# Fitting a minibinder to a DUF2249 protein

A surface that mixes greasy side chains, charged groups and exposed backbone poses a chemical problem: a binder must cover the nonpolar parts without stranding polar atoms away from water. The target here, a DUF2249 domain-containing protein from Metallosphaera, offered such a surface.

Target sequence: MDFTIDLDDFTCSGNPLEALEYLLGREVVFSISRDSPFLPIIRSKYKIKEISREGDIIYFMISSDGSGSMTG

Starting 87-residue minibinder: SEKEYKEVIRDLKKFLKKVSGGEFKSIQEILESIDNITRKAIKFYGDEKLSDKNFRRLMNALQKLMKLFKKGKSKKAIKYLKDFLKQ

Structure prediction before any mutation:
Amino acid sequence: MDFTIDLDDFTCSGNPLEALEYLLGREVVFSISRDSPFLPIIRSKYKIKEISREGDIIYFMISSDGSGSMTG
Amino acid sequence: SEKEYKEVIRDLKKFLKKVSGGEFKSIQEILESIDNITRKAIKFYGDEKLSDKNFRRLMNALQKLMKLFKKGKSKKAIKYLKDFLKQ
Repeated sequence: MDFTIDLDDFTCSGNPLEALEYLLGREVVFSISRDSPFLPIIRSKYKIKEISREGDIIYFMISSDGSGSMTG
Repeated sequence: SEKEYKEVIRDLKKFLKKVSGGEFKSIQEILESIDNITRKAIKFYGDEKLSDKNFRRLMNALQKLMKLFKKGKSKKAIKYLKDFLKQ
């Protein structure tokens, strides 16, 4: 992966779910630890597409068919 | 979009002055300050006010700063940020 947004970097005040909301509809790859408490929340709110795994790190994108049209 | 990039750079310069001067009272305040700048960059990018290149440049720096401060490597983080801001 050349560029990813690491969701484990956010603190309590910087909720990673807010970052996801701003980046919905963009072709952005995210990474998150398998142990992150945000992972089950993300899976419950969005359709994710797992791209790869490297150890405990899961790389994924948000599926566009989870909430919107397939316009591009 | 150049104005939004420069605004984030200005925020990073202010952060550097504060952290170098010992003006933060805790590591939590440092991390929160980085989070705030990161959220601004993400919002600008989501609003199409940053190019892909500028967004990647800013996010790479912000993520590295966050990782270094979380590991307690404050001196490395400050040096990295100084070098980043010199271009």

All structures and binding effects below were computed, not measured, and may be mistaken.

The binder's helix 2 lay along target residues from Phe10 to Arg26, while helix 3 met the stretch from Phe3 to Thr11. A script made each mutant from the best design so far, the incumbent, against which it was then judged.

## 1. R39L

R39L was strongly favored by the calculation. In helix 2, binder Arg39 had formed a salt bridge with target Glu18; leucine instead nestled against Phe10, Asn15, Glu18 and Ala19. Binder Asp35 also gained a hydrogen bond to target Asn15. Covering this partly nonpolar patch was probably worth more than the ion pair, and the mutant became the incumbent.

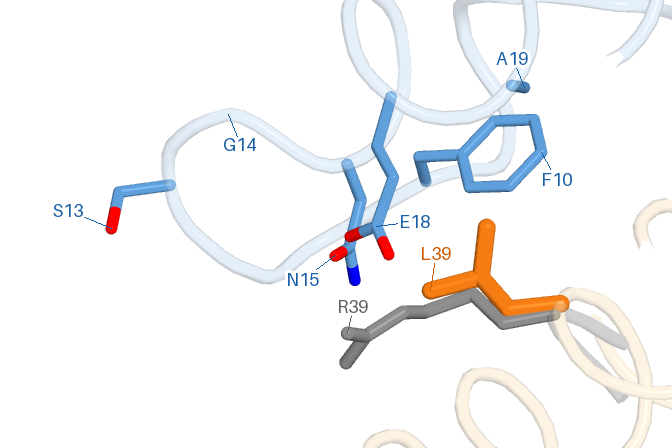
R39L beside target Phe10, Asn15, Glu18 and Ala19, with the old side chain gray, the new one orange and target residues blue. Here and below, any dashes link polar atoms that lie close in one sampled model; the description keeps to bonds found in a majority of the models.

## 2. R56P

The predicted effect of R56P was neutral. Proline, like arginine before it, rested against target Phe3 from helix 3, suggesting that this contact did not need a positive charge. The incumbent stayed.

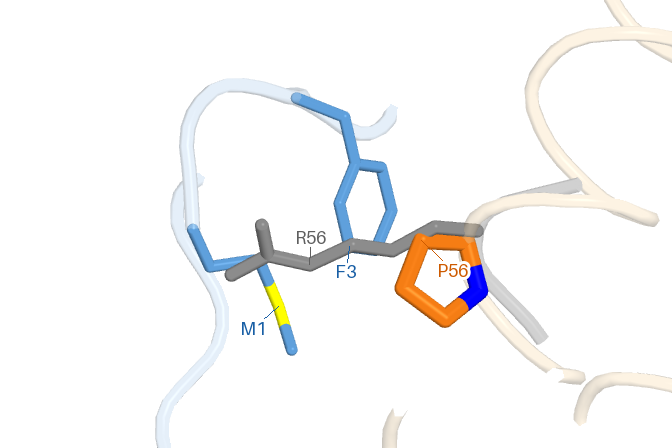
R56P near target Met1 and Phe3.

## 3. L39F

L39F made little difference to the calculation. Phenylalanine kept leucine's target neighbors and added Gly14, while binder Asp35 traded its hydrogen bond to target Asn15 for one to the Gly14 backbone. The patch apparently accepted either hydrophobic side chain, and Leu39 was retained.

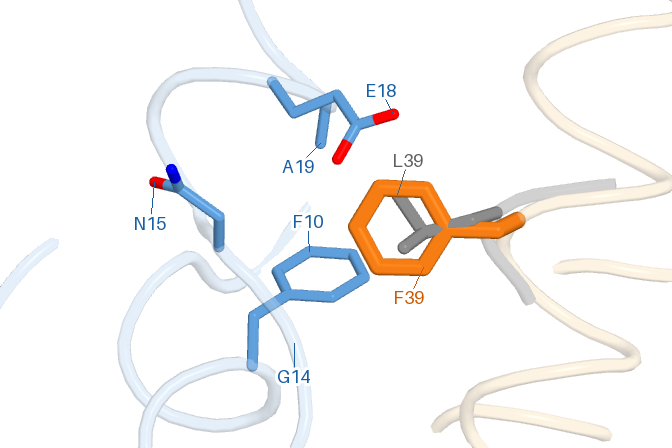
L39F with target Phe10, Gly14, Asn15, Glu18 and Ala19.

## 4. L39D and R56S

Together, L39D and R56S had a strongly negative predicted effect and were dropped. The complex could not be modelled reliably, so there were no new contacts to interpret. A carboxylate facing target Phe10 and the like-charged Glu18 was a plausible cause, but neither mutation was tested alone.

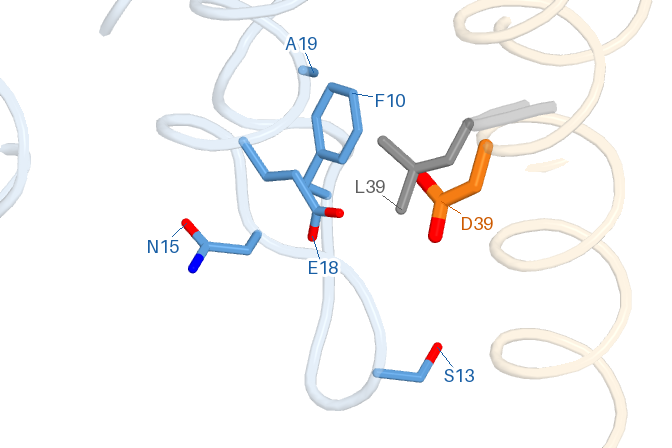
L39D with target Phe10, Asn15, Glu18 and Ala19.

## 5. D35V

The calculation disfavored D35V. From helix 2, binder Asp35 had hydrogen-bonded to target Asn15 and to both the backbone and side chain of Thr11. Valine kept only the contact with target Phe10. Its hydrocarbon side chain presumably left those polar groups without a partner, and the mutation was discarded.

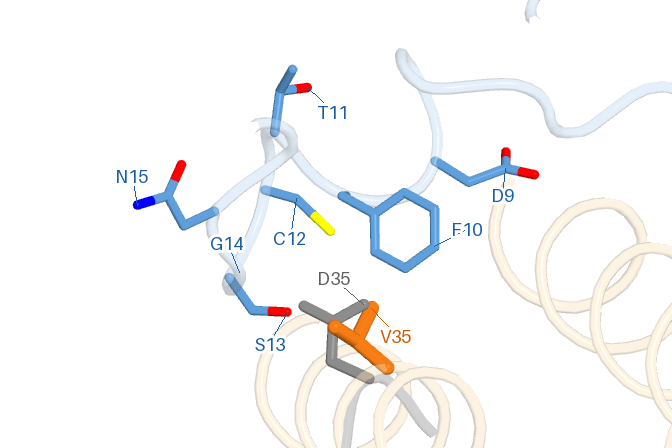
D35V alongside target residues Asp9 through Asn15.

## 6. L31F

For L31F, the predicted effect was positive. Binder Leu31, in helix 2, had only grazed target Thr11, whereas the larger ring settled against it. The extra reach seemed to outweigh a lost contact between binder Ile42 and target Phe10. This mutant became the incumbent.

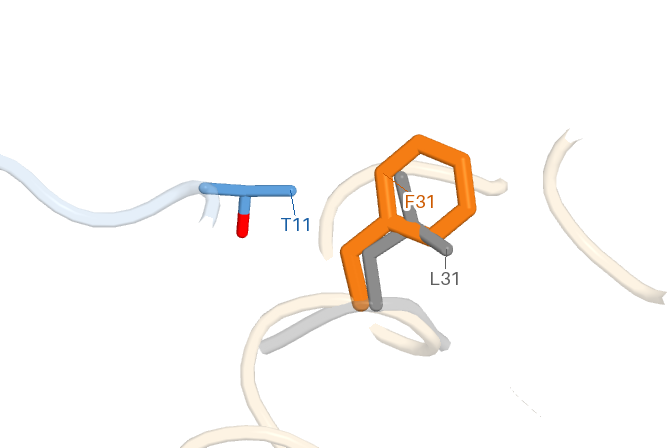
L31F next to target Thr11.

## 7. D35L

D35L was heavily disfavored by the calculation and was not kept. Binder Asp35 had been hydrogen-bonding to target Thr11, Asn15 and the backbone of Thr11 and Cys12. Leucine merely leaned on target Asp9. Binder Phe31 also left target Thr11, and binder Leu39 left target Phe10 and Asn15, suggesting that the aspartate helped to seat its neighbors.

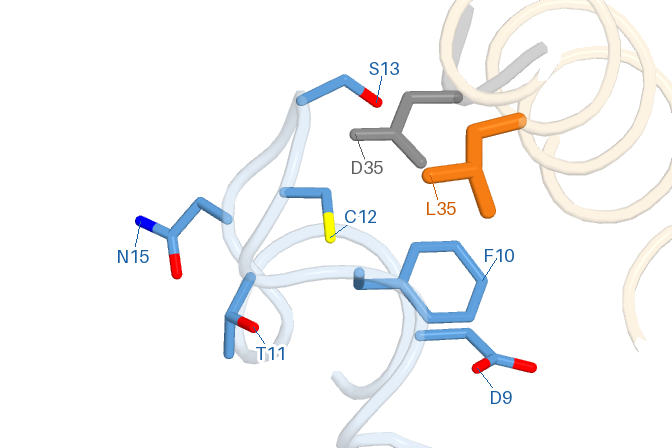
D35L with target Asp9, Phe10, Thr11, Cys12 and Asn15.

## 8. M66V

The calculation was indifferent to M66V. Either side chain at this helix 3 position touched target Asp9, although binder Lys70 lost its hydrogen bond to that residue's backbone. Methionine's length appeared unnecessary, but the incumbent stood.

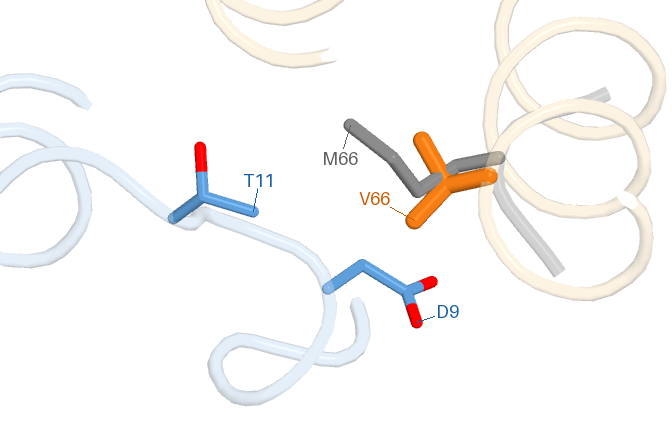
M66V near target Asp9 and Thr11.

## 9. D35V

Repeated with binder Phe31 present, D35V had a strongly negative predicted effect. Valine again touched target Phe10 without replacing aspartate's hydrogen bonds, and Phe31 lost its hold on target Thr11. That additional loss may explain the larger penalty this time. Asp35 stayed.

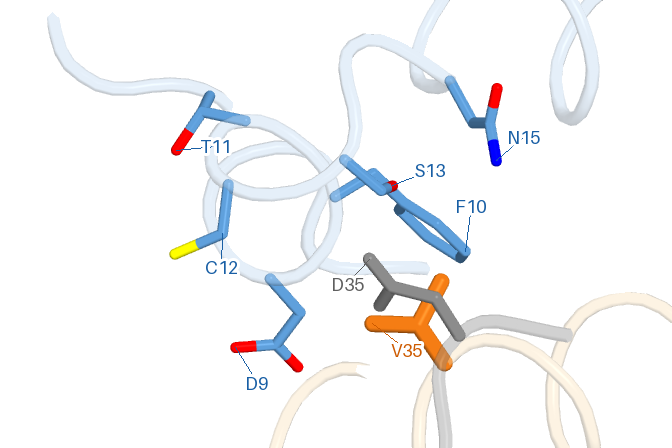
D35V with target Phe10, Thr11, Cys12 and Asn15.

## 10. D35V and M66V

Pairing D35V with M66V was strongly disfavored by the calculation. Binder Val66 still met target Asp9, but the hydrogen bonds from position 35 vanished. New ones, from binder Gln28 to the target Cys12 backbone and from the binder Phe31 backbone to target Ser13, evidently did not compensate. The single mutants pointed to D35V as the cause, and the pair was rejected.

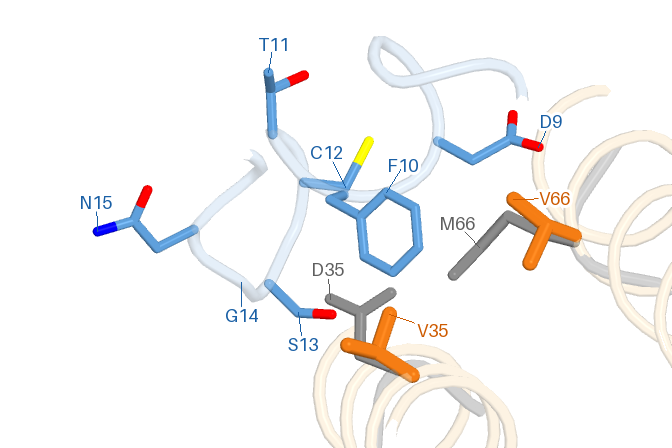
D35V and M66V alongside target residues Asp9 through Asn15.

## 11. D35N and T38N

The predicted effect of D35N with T38N was strongly negative, so neither was kept. Binder Asn38 touched target Phe10 as threonine had. Binder Asn35 hydrogen-bonded to the target Asp9 backbone instead of Thr11, Cys12 and Asn15. Asparagine resembles aspartate in shape but lacks its charge and swaps an acceptor for a donor. That could have mattered, though the two mutations' effects were not separated.

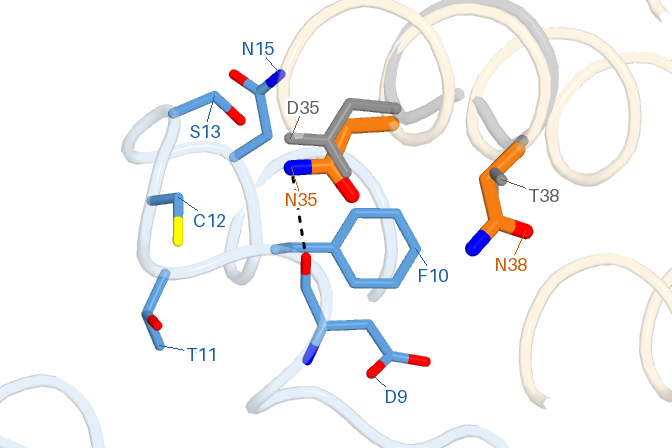
D35N and T38N with target Asp9, Phe10, Thr11, Cys12 and Asn15.

## 12. D35N and G46A

Combined with G46A, D35N was disfavored by the calculation. Binder Gly46, in helix 2, had scarcely reached the target; alanine met Tyr22 and hydrogen-bonded through its backbone to Arg26. Binder Asn35, however, bonded only to target Ser13. Losing aspartate's network was again the likely cost, although neither change was isolated. The incumbent remained.

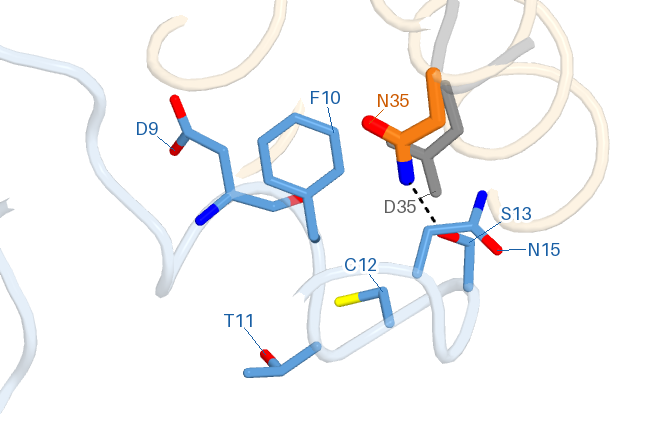
D35N with target Thr11, Cys12, Ser13 and Asn15.

## 13. T38M and M66V

The calculation favored T38M together with M66V. Binder Met38 kept threonine's contact with target Phe10, which binder Ile42 now touched again, and binder Gln63 joined Val66 against target Asp9. Since M66V alone had been neutral, the gain probably came from flexible, nonpolar methionine fitting the aromatic ring, either by itself or in concert with valine. Both mutations entered the incumbent.

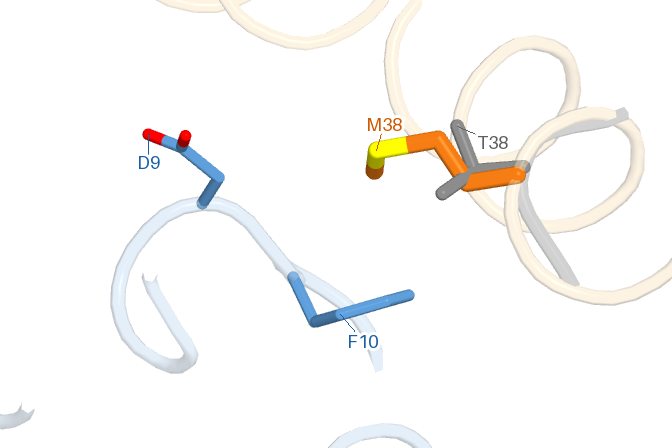
T38M beside target Asp9 and Phe10.

## 14. I34L

I34L left the prediction essentially unchanged. Neither isomer made lasting contact with the target from this helix 2 position, so the interface probably had little to respond to. Ile34 was kept.

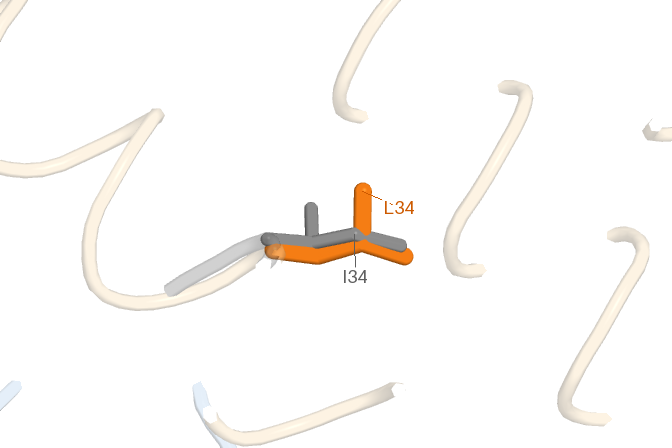
I34L, with no target residue near enough to draw.

## 15. L39R

The reversion L39R had a strongly negative predicted effect. Arginine recovered its salt bridge with target Glu18 but gave up leucine's packing on Phe10, Asn15 and Ala19. Binder Asp35 also lost touch with target Phe10 and the Cys12 backbone. This reinforced the inference that the patch preferred nonpolar cover, and Leu39 stayed.

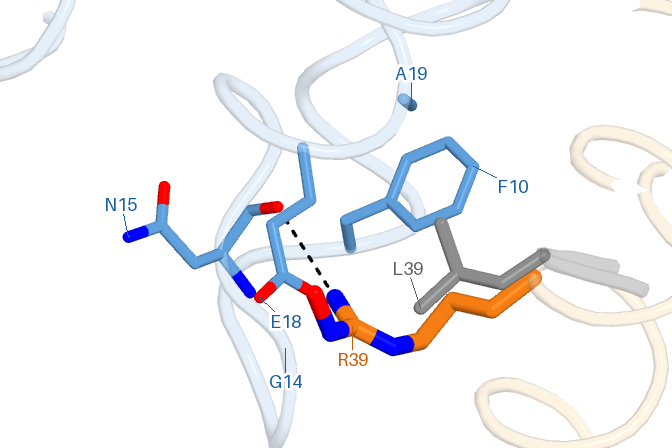
L39R with target Phe10, Asn15, Glu18 and Ala19.

## 16. I42A and F69Y

I42A and F69Y were jointly favored by the calculation, and both were carried forward. In helix 2, alanine retained isoleucine's contacts with target Tyr22 and Leu23 but no longer reached Phe10 or Ala19. Meanwhile, binder Asp35, Leu39 and Phe55 gained packing against target Cys12, Tyr22 and Leu23, respectively. A smaller residue may have let the helices settle closer. Position 69, in helix 3, had no persistent target contact before or after, but an indirect contribution could not be excluded.

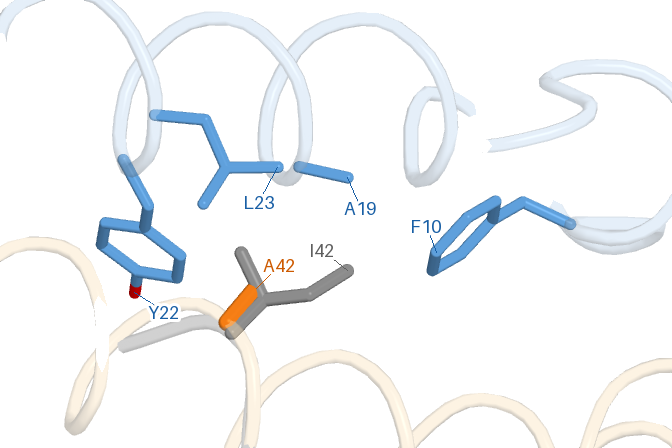
I42A with target Phe10, Ala19, Tyr22 and Leu23.

## 17. V66M

For V66M, the predicted effect was negative, and valine stayed. Both side chains touched target Asp9, so the contacts did not explain the difference. The opposite swap had earlier been neutral, suggesting that the preference depended on the surrounding mutations.

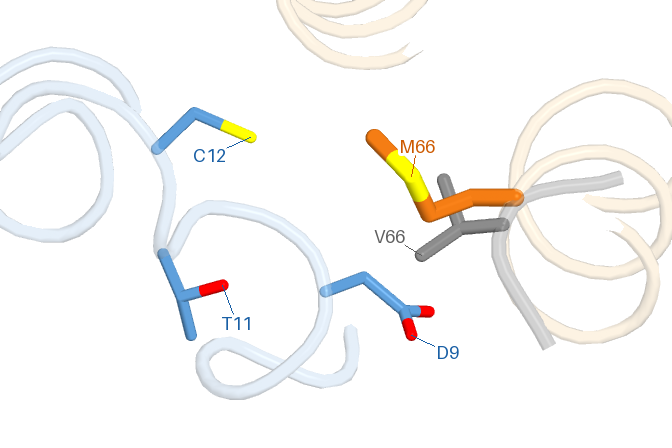
V66M near target Asp9, Thr11 and Cys12.

## The resulting design

The best design was mutant 16, carrying L31F, T38M, R39L, I42A, M66V and F69Y. The calculation strongly favored it over the start and modelled its interface with confidence.

Final sequence: SEKEYKEVIRDLKKFLKKVSGGEFKSIQEIFESIDNIMLKAAKFYGDEKLSDKNFRRLMNALQKLVKLYKKGKSKKAIKYLKDFLKQ

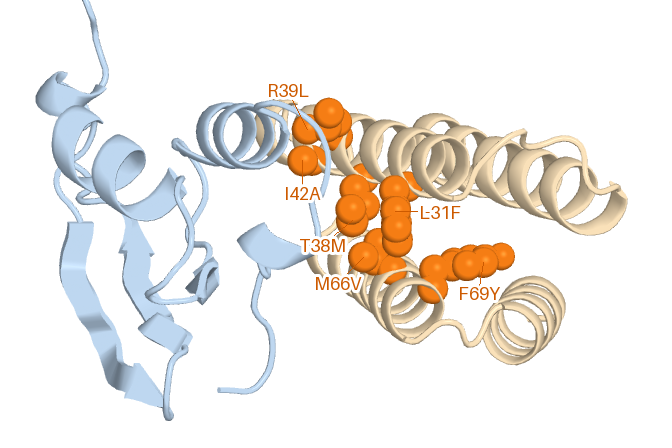
The final complex, with the target pale blue, the binder pale orange and side chains that differ from the start as orange spheres.

## What this target wants from a binder

The predictions favored a polar anchor flanked by hydrophobic side chains on helix 2. The anchor was binder Asp35, hydrogen-bonded to target Asn15 and the backbone of Thr11 and Cys12. Around it, they favored phenylalanine at 31 against target Thr11, and leucine at 39 over target Phe10 and Ala19, where phenylalanine did about as well. Binder Met38, against target Phe10, was favored alongside Val66, and the small Ala42 alongside Tyr69.

On helix 3, binder Phe55 and Met59 covered target Phe3 and Ile5, binder Gln63 and Lys70 bonded to target backbone, and binder Lys67 paired with target Asp6 and Asp9. These positions were never varied, so their preferences remained untested.

The predictions argued against replacing Asp35 with a hydrophobic residue or, in the pairs tried, even asparagine. They also disfavored restoring methionine at 66 in the final setting, and placing a charge at 39, even one that formed a salt bridge.